The surface this binder covers is built from a helix, the loop that follows it and a strand beyond that loop, with a second loop adding one acidic residue. It belongs to a GGDEF domain-containing protein from Actinomycetota, and the sequence shown may be one domain of it. The binder is a nanobody, a single antibody domain that reaches its target mainly through three loops, CDR1 to CDR3. Every complex here is a model's construction, and every verdict on binding is computed from it, not measured.

Target: MFTHDGLKDVLTHLAAPPLFYEELRREIARMERNGERFAILRLVLDLNFQKEVDVVNFSEAIVRATRGEELVARLGEFECAVLVRGNENAAENLLQRIAMNCTLQESALGFTTSHISSRAGESALDLLNRLDTLVLT

Starting nanobody: QVQLVESGGGLVQAGGSLRLSCGASGTLVSISIMGWYRQASGKQRELVASIMSPDNIVYADSVKGRFTISRDNAKNTVYLQMNSLKPEDTAVYYCKASVRRGNRYSTYWGQGTQVTVSS

Backbone model:
Amino acid sequence: MFTHDGLKDVLTHLAAPPLFYEELRREIARMERNGERFAILRLVLDLNFQKEVDVVNFSEAIVRATRGEELVARLGEFECAVLVRGNENAAENLLQRIAMNCTLQESALGFTTSHISSRAGESALDLLNRLDTLVLT
Amino acid sequence: QVQLVESGGGLVQAGGSLRLSCGASGTLVSISIMGWYRQASGKQRELVASIMSPDNIVYADSVKGRFTISRDNAKNTVYLQMNSLKPEDTAVYYCKASVRRGNRYSTYWGQGTQVTVSS
């Protein structure tokens, strides 16, 4: 478990899990009101790249690729997530930008990803459970 | 396993040109991004150029207008056309590729090819 103040991660300044879950709830409510879908993009650093500098570099690659309205969070020691505005295509486009940013870095970061688009009527727990069944490594 | 093999390096006089090639091999590979880095003696390795698509290319400021990156997706090969070469361009040039297999991204480096520009 990593250190945070309930809002921001100390190492990366990414949103901590409580802030992520609060924003996820807001995104669900927004979709229910206006029909605009969102996606959750999950990224996990490979075992070979789990130094603090790797986590910092990875978080920076993610943040540089995201828009201002898209929350970037650290959900685990080597796990990040993004609340993406749009559907599966938006999540794929974001993933390609993140991969480019990682490629531009000197280090050879490797990572595993998964993403899902929101569905009407799903709770935050439903969405997170769907995401967890896709990729756990 | 992906293997990257650079070729085209050598000795050239200032003002001359070289074309580097980097071929990627391996089964079941989808190469997302390819690029070139260089490392001069005693210096840190630096980006030269990187390409995802013809509309998504990045160049280092020091090579803009002189170097052109391109790729042939059918051959999994990236090229670096280097024109108006300067002694400052002397370095080992490395190919780098980002490879996607399903939901996993991995990065690979080539072994490097020497480029020497004499005055």

Residues are numbered sequentially along each chain, so the same number can occur in both. On the target, the helix offers a mostly greasy face (L95, A99, M100, L104) with E92 as a charged neighbor. The strand offers L109, F111 and T113, and D46 sits in the separate loop. In the starting model, the binder's CDR3 does most of the work: R100 pairs with E92, R104 pairs with D46, and Y105 rests on L95, A99 and F111. This starting design is the first incumbent, the design each variant must beat.

## M52→L with N103→M

Two binder residues change together. M52, in CDR2, packs against target Q96 and M100. N103, in CDR3, packs on target T113 and shares a backbone-to-backbone hydrogen bond with it. Does a greasier pair suit this surface?

Prediction: the variant is disfavored by the calculation, and the incumbent stays. The model finds no dependable placement for it, so there are no new contacts to read. One possible reason is that methionine lacks asparagine's polar group beside a threonine, but the two replacements cannot be separated.

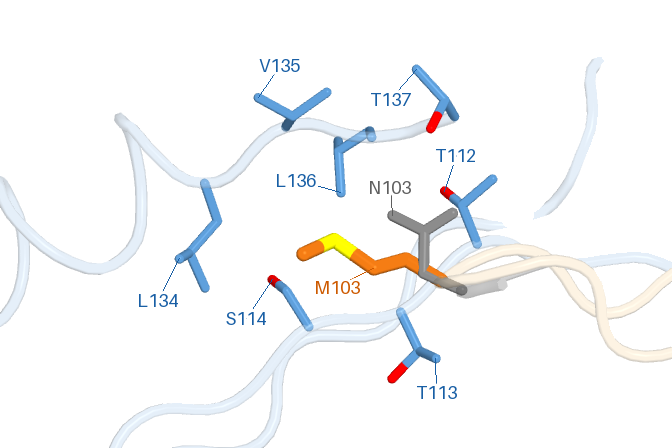
Close-up of N103→M near target T112 and T113, with the old side chain gray, the new one orange and the target's residues blue. Dashes in these pictures mark polar contacts in a single prediction; only those that persist from model to model count as bonds in the text.

## R104→T with T107→N

Both residues are in CDR3. R104 forms a salt bridge with target D46. T107 packs on target A108, and its side chain hydrogen-bonds to the backbone of L109. Can smaller or differently shaped polar side chains take over?

Prediction: this pair is computed to be unfavorable, and the incumbent stays. Again no reliable pose emerges. Threonine has no charge to offer D46, which probably contributes, though the share due to T107→N is unknown.

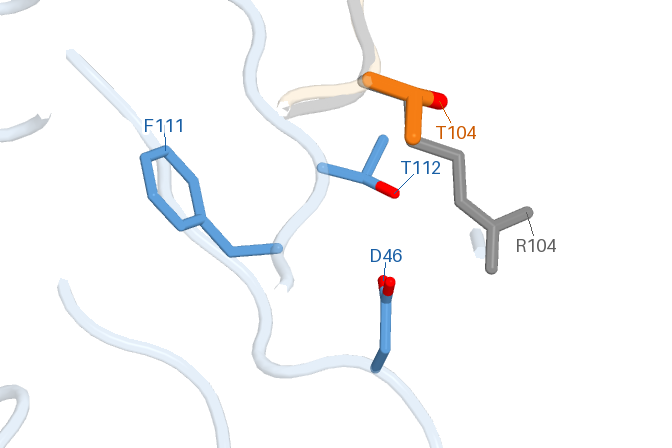
Close-up of R104→T, laid onto the earlier design's pose, with target D46, F111 and T112.

## R100→H

R100, also in CDR3, forms a salt bridge with target E92. Histidine is shorter and mostly uncharged at neutral pH. Is it enough of a partner for a glutamate?

Prediction: the calculation strongly disfavors it, and the incumbent stays. The model no longer settles on a trustworthy interface. Because this replacement stands alone, the loss can be assigned to it, and the likely cause is a weakened charge pairing with E92.

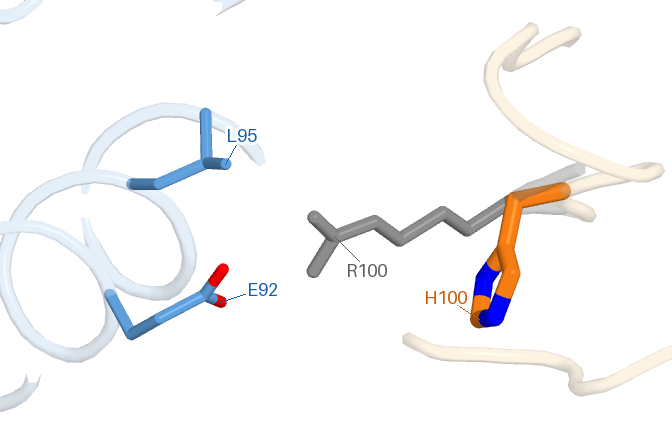
Close-up of R100→H, laid onto the earlier design's pose, with target E92 and L95.

## R104→M

Return to R104 and its salt bridge with target D46, this time with no second replacement. Methionine is long and flexible but carries no charge. Is length what matters here, or charge?

Prediction: the variant is computed to be highly unfavorable, so the incumbent stays. No confident arrangement is found. The inference is that D46 calls for a positive charge, which a greasy side chain cannot supply.

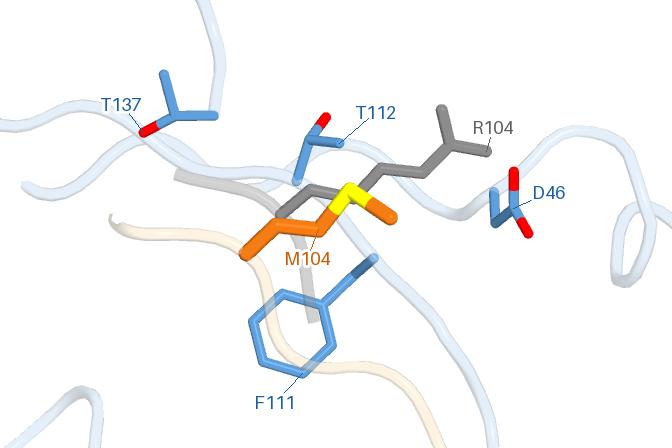
Close-up of R104→M with target D46, F111 and T112.

## Y105→K

Y105 in CDR3 lies against target L95, A99 and F111, and its backbone pairs with that of F111. Lysine is long too, but charged and not aromatic. What happens on this greasy patch?

Prediction: the calculation disfavors lysine by a wide margin, and the incumbent stays. The modelled interface loses its definition. A charge placed among leucine, alanine and phenylalanine is probably poorly accommodated.

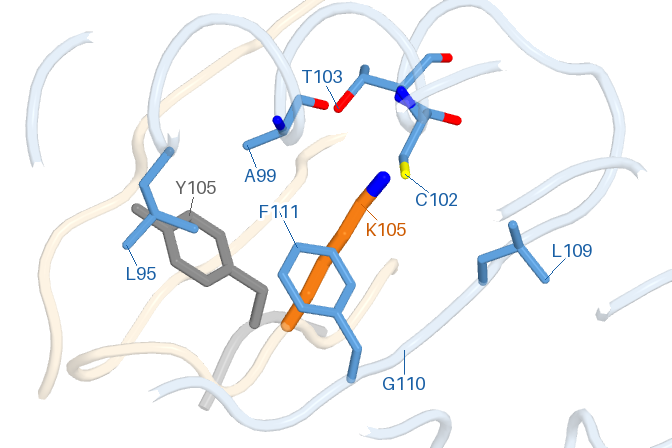
Close-up of Y105→K, laid onto the earlier design's pose, with target L95, A99 and F111.

## I33→M with S98→R

I33, in CDR1, packs on target A99, M100 and T103. S98, in CDR3, makes only slight contact with T103. Is there room for two larger side chains, one of them charged?

Prediction: the pair is computed to be strongly unfavorable, and the incumbent stays. No dependable pose is returned. Added bulk or the new charge may be the problem, but nothing here says which replacement is responsible.

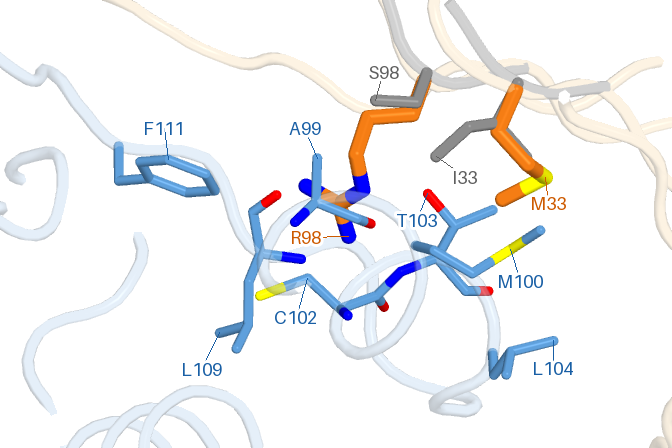
Close-up of I33→M and S98→R, laid onto the earlier design's pose, with target A99, M100 and T103.

## I33→V with Y105→F

The same CDR1 residue, I33, now becomes slightly smaller, while Y105 keeps its ring and loses its hydroxyl. I33 touches target A99, M100 and T103; Y105 touches L95, A99 and F111. Do such modest replacements matter?

Prediction: the variant is favored by the calculation and becomes the new incumbent. V33 keeps all three of its contacts. F105 keeps its own, including the backbone pairing with F111, and adds packing on T113, while binder S50 now packs on M100. A purely greasy ring plausibly suits this patch, but the gain belongs to the pair.

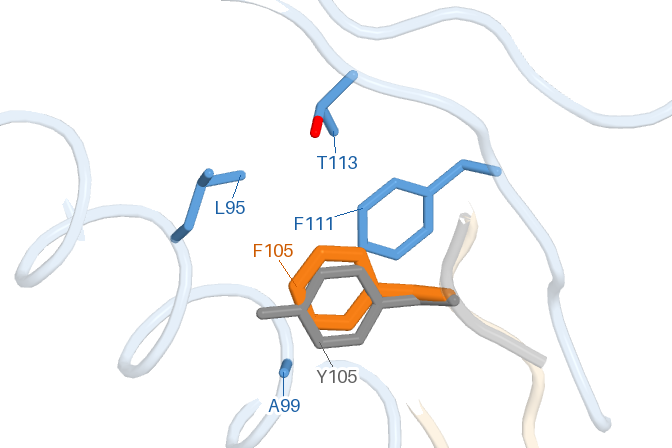
Close-up of Y105→F with target L95, A99, F111 and T113.

## S50→L

S50 is in CDR2, and in the new incumbent it packs on target M100. Leucine is larger and greasy. Does the helix have a use for it?

Prediction: this single replacement is strongly favored, and the variant becomes the incumbent. L50 packs on M100 and also reaches T103 and L104. The likely reason is simple: more greasy surface is buried against greasy neighbors.

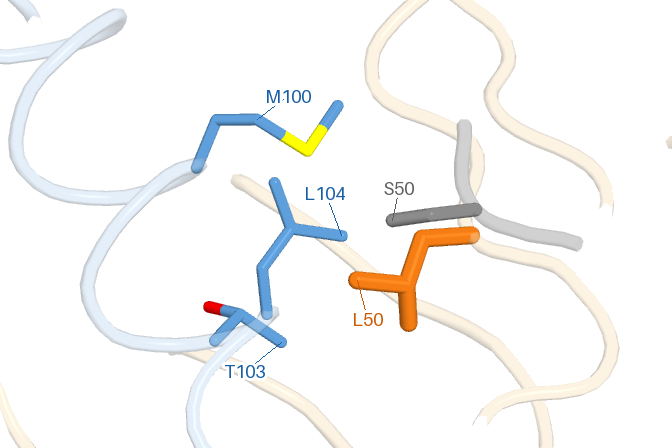
Close-up of S50→L with target M100, T103 and L104.

## L50→R

L50 now covers target M100, T103 and L104. Arginine is larger still, but charged. Is it size or greasiness that this position rewards?

Prediction: arginine is computed to be highly unfavorable, and the incumbent keeps leucine. The model offers no credible placement. Since size alone does not rescue the position, the charge is the likely fault beside M100 and L104.

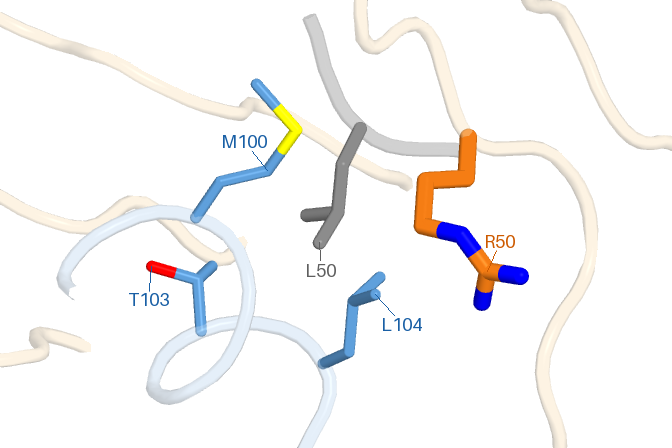
Close-up of L50→R with target M100, T103 and L104.

## S98→M

S98 in CDR3 only grazes target A99 and T103. Methionine is longer, flexible and uncharged. What can it find there?

Prediction: the calculation favors it by a wide margin, making this variant the new incumbent. M98 makes light contact with A99, C102, T103, L109 and F111. Elsewhere, binder R45 packs on target E106 and the backbone of N103 gains a hydrogen bond to T113, while W109 gives up its packing on E106. A greasy side chain spanning helix and strand probably helps.

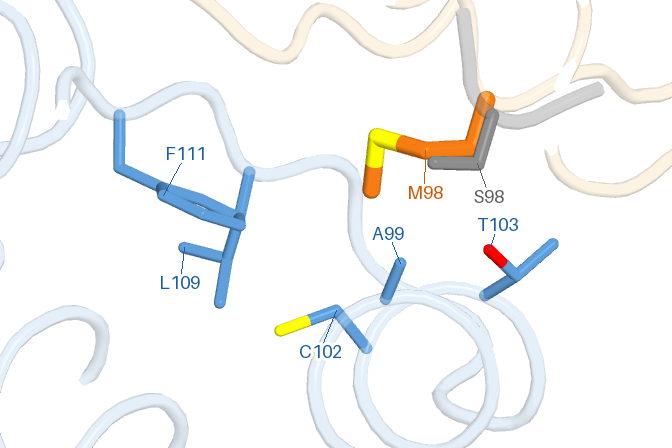
Close-up of S98→M with target A99, C102, T103, L109 and F111.

## L50→H with F105→N

Two greasy binder residues turn polar at once. L50 packs on target M100, T103 and L104; F105 packs on L95, A99, F111 and T113 and pairs with F111 through its backbone. Can the interface bear it?

Prediction: the variant is strongly disfavored, and the incumbent stays. No definite interface survives in the model. Lost greasy contact is the natural inference, though the damage cannot be divided between the two positions.

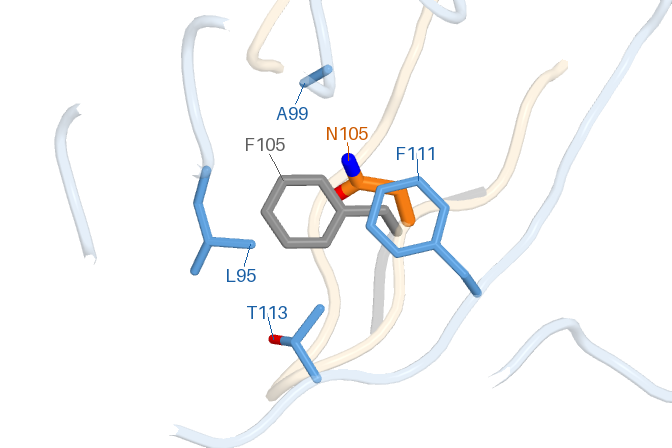
Close-up of F105→N, laid onto the earlier design's pose, with target L95, A99, F111 and T113.

## F105→Y

Here the tyrosine hydroxyl returns at position 105, alone. F105 packs on target L95, A99, F111 and T113. Does one hydroxyl tip the balance?

Prediction: it is computed to be neutral, and the incumbent stays. Y105 keeps A99, F111, T113 and the backbone pairing, but not the packing on L95. The ring itself seems to matter more than the hydroxyl. That also leaves open how much Y105→F contributed to the earlier gain with I33→V.

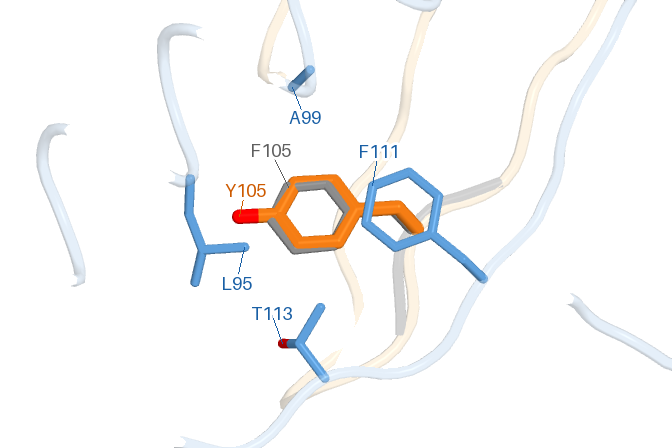
Close-up of F105→Y with target L95, A99, F111 and T113.

## K96→S with R104→N

K96 in CDR3 packs on target T103, and its side chain hydrogen-bonds to the backbone of T103, Q105 and S107. R104 holds its salt bridge with D46. Can shorter, uncharged polar residues do both jobs?

Prediction: the calculation disfavors the pair heavily, and the incumbent stays. S96 has no steady target contact. N104 does hydrogen-bond to D46, T112 and the backbone of F111, yet it carries no charge. Binder Y37 and R45 also lose contacts, including their packing on E106. The likely reason is the loss of two positive side chains, in unknown proportion.

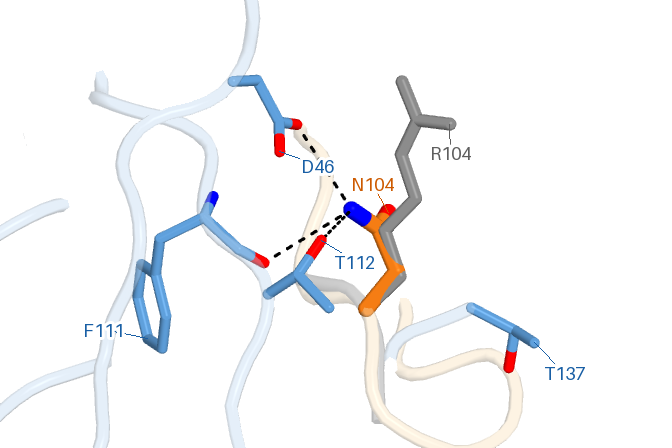
Close-up of R104→N with target D46, F111 and T112.

## M98→Y with T107→M

M98 lightly touches target A99, C102, T103, L109 and F111. T107 packs on A108 and hydrogen-bonds to the backbone of L109 through both its backbone and its side chain. Would an aromatic at one position and a greasy chain at the other serve better?

Prediction: the variant is computed to be strongly unfavorable, and the incumbent stays. Y98 packs on A99, C102 and F111 and bonds to the backbone of L109. M107 packs on T103 and A108 but loses both hydrogen bonds to L109, and Y37 and R45 lose their packing on E106. Those losses may explain the result, but the pair cannot be untangled.

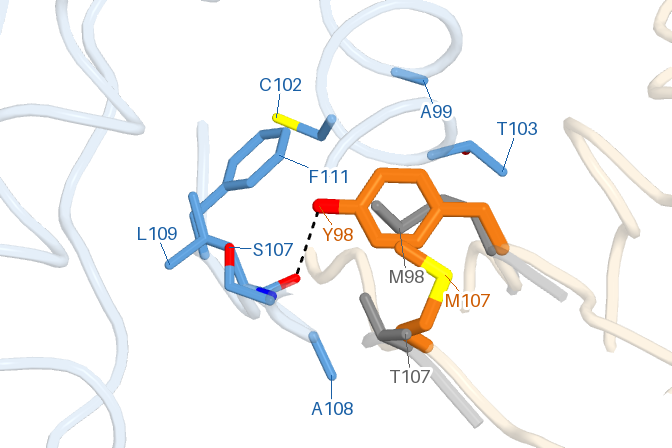
Close-up of M98→Y and T107→M with target A99, C102, A108, L109 and F111.

## S106→I

S106 in CDR3 lightly touches target D46, L109 and G110. Isoleucine is bulkier and greasy. Does it find a neighbor worth having?

Prediction: the calculation sees no real difference, and the incumbent stays. I106 packs on F49 and G110, while binder T107 loses its packing on A108. The gain and the loss may simply offset each other.

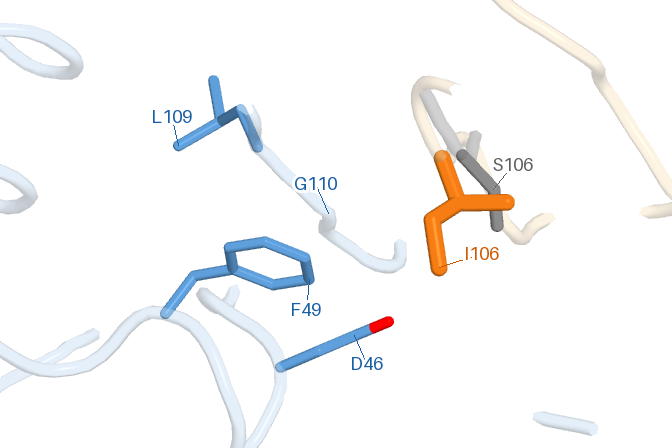
Close-up of S106→I with target D46, F49, L109 and G110.

## R100→H with N103→S

R100 forms its salt bridge with target E92. N103 packs on T113 and bonds to it through its backbone. What if both side chains shrink?

Prediction: the pair is disfavored, and the incumbent stays. H100 has no lasting contact with the target. S103 keeps the backbone-to-backbone bond but loses the packing and the other hydrogen bond, and T107 loses its packing on A108. The missing charge pairing with E92 is a likely contributor, though not provably the only one.

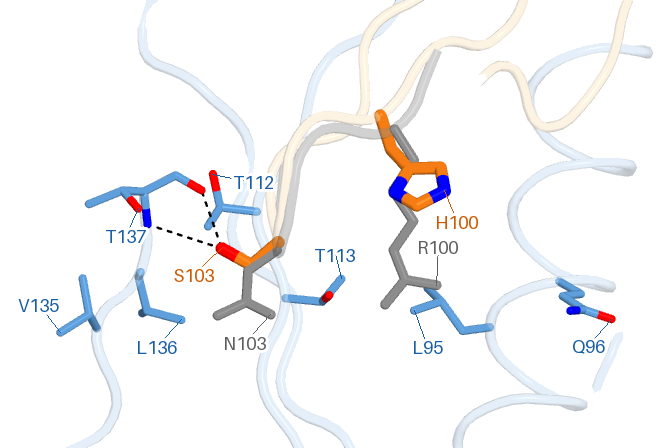
Close-up of N103→S and R100→H with target L95, Q96, T112 and T113.

## N103→T with F105→W

N103 packs on target T113 and bonds to it through its backbone; F105 packs on L95, A99, F111 and T113. Can a different small polar residue and a larger ring stand in?

Prediction: this variant is computed to be on a par with the incumbent, which stays. T103 keeps only the backbone-to-backbone bond. W105 keeps all of F105's contacts and adds a hydrogen bond to T113, and M98 now packs on F111. A larger aromatic seems to be accommodated, perhaps offsetting what is lost at 103.

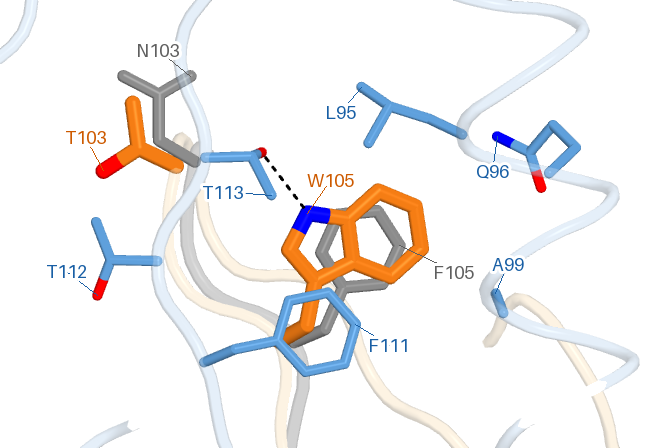
Close-up of F105→W and N103→T with target L95, A99, F111 and T113.

## What this surface wants

The best design by calculation carries I33→V, S50→L, S98→M and Y105→F, and is computed to be far more favorable than the starting one.

Final nanobody: QVQLVESGGGLVQAGGSLRLSCGASGTLVSISVMGWYRQASGKQRELVALIMSPDNIVYADSVKGRFTISRDNAKNTVYLQMNSLKPEDTAVYYCKAMVRRGNRFSTYWGQGTQVTVSS

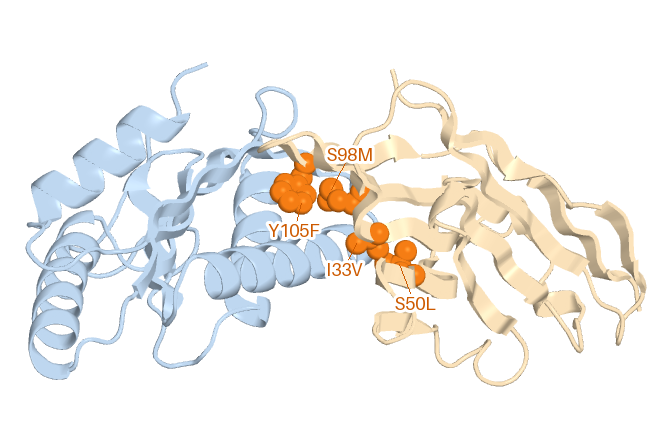
The whole final complex, with the target pale blue, the binder pale orange and the side chains that differ from the start as orange spheres.

What do the predictions favor in a binder for this target? First, greasy cover for the helix. Position 50 wants leucine over M100, T103 and L104; serine does less, and arginine is strongly disfavored. Position 98 gains from methionine, while arginine and tyrosine there fare badly only in company with other replacements. Valine at 33 sits in a favored pair, so its own share is uncertain.

Second, an aromatic ring at 105, against L95, A99 and F111. Phenylalanine and tyrosine are nearly interchangeable, and tryptophan looks tolerable in a pair. Lysine is strongly disfavored, and asparagine fails alongside another change.

Third, positive charge opposite the acids: arginine at 100 for E92 and at 104 for D46. Histidine at 100 and methionine at 104 are each disfavored on their own. Lysine at 96 probably helps by holding the loop's backbone, though it is tested only in a pair.

Positions 52, 103 and 107 are best left alone for now, since they too change only in pairs; 103 may accept threonine. Position 106 looks permissive. Above all, avoid placing charge on the greasy patch or removing it opposite E92 and D46.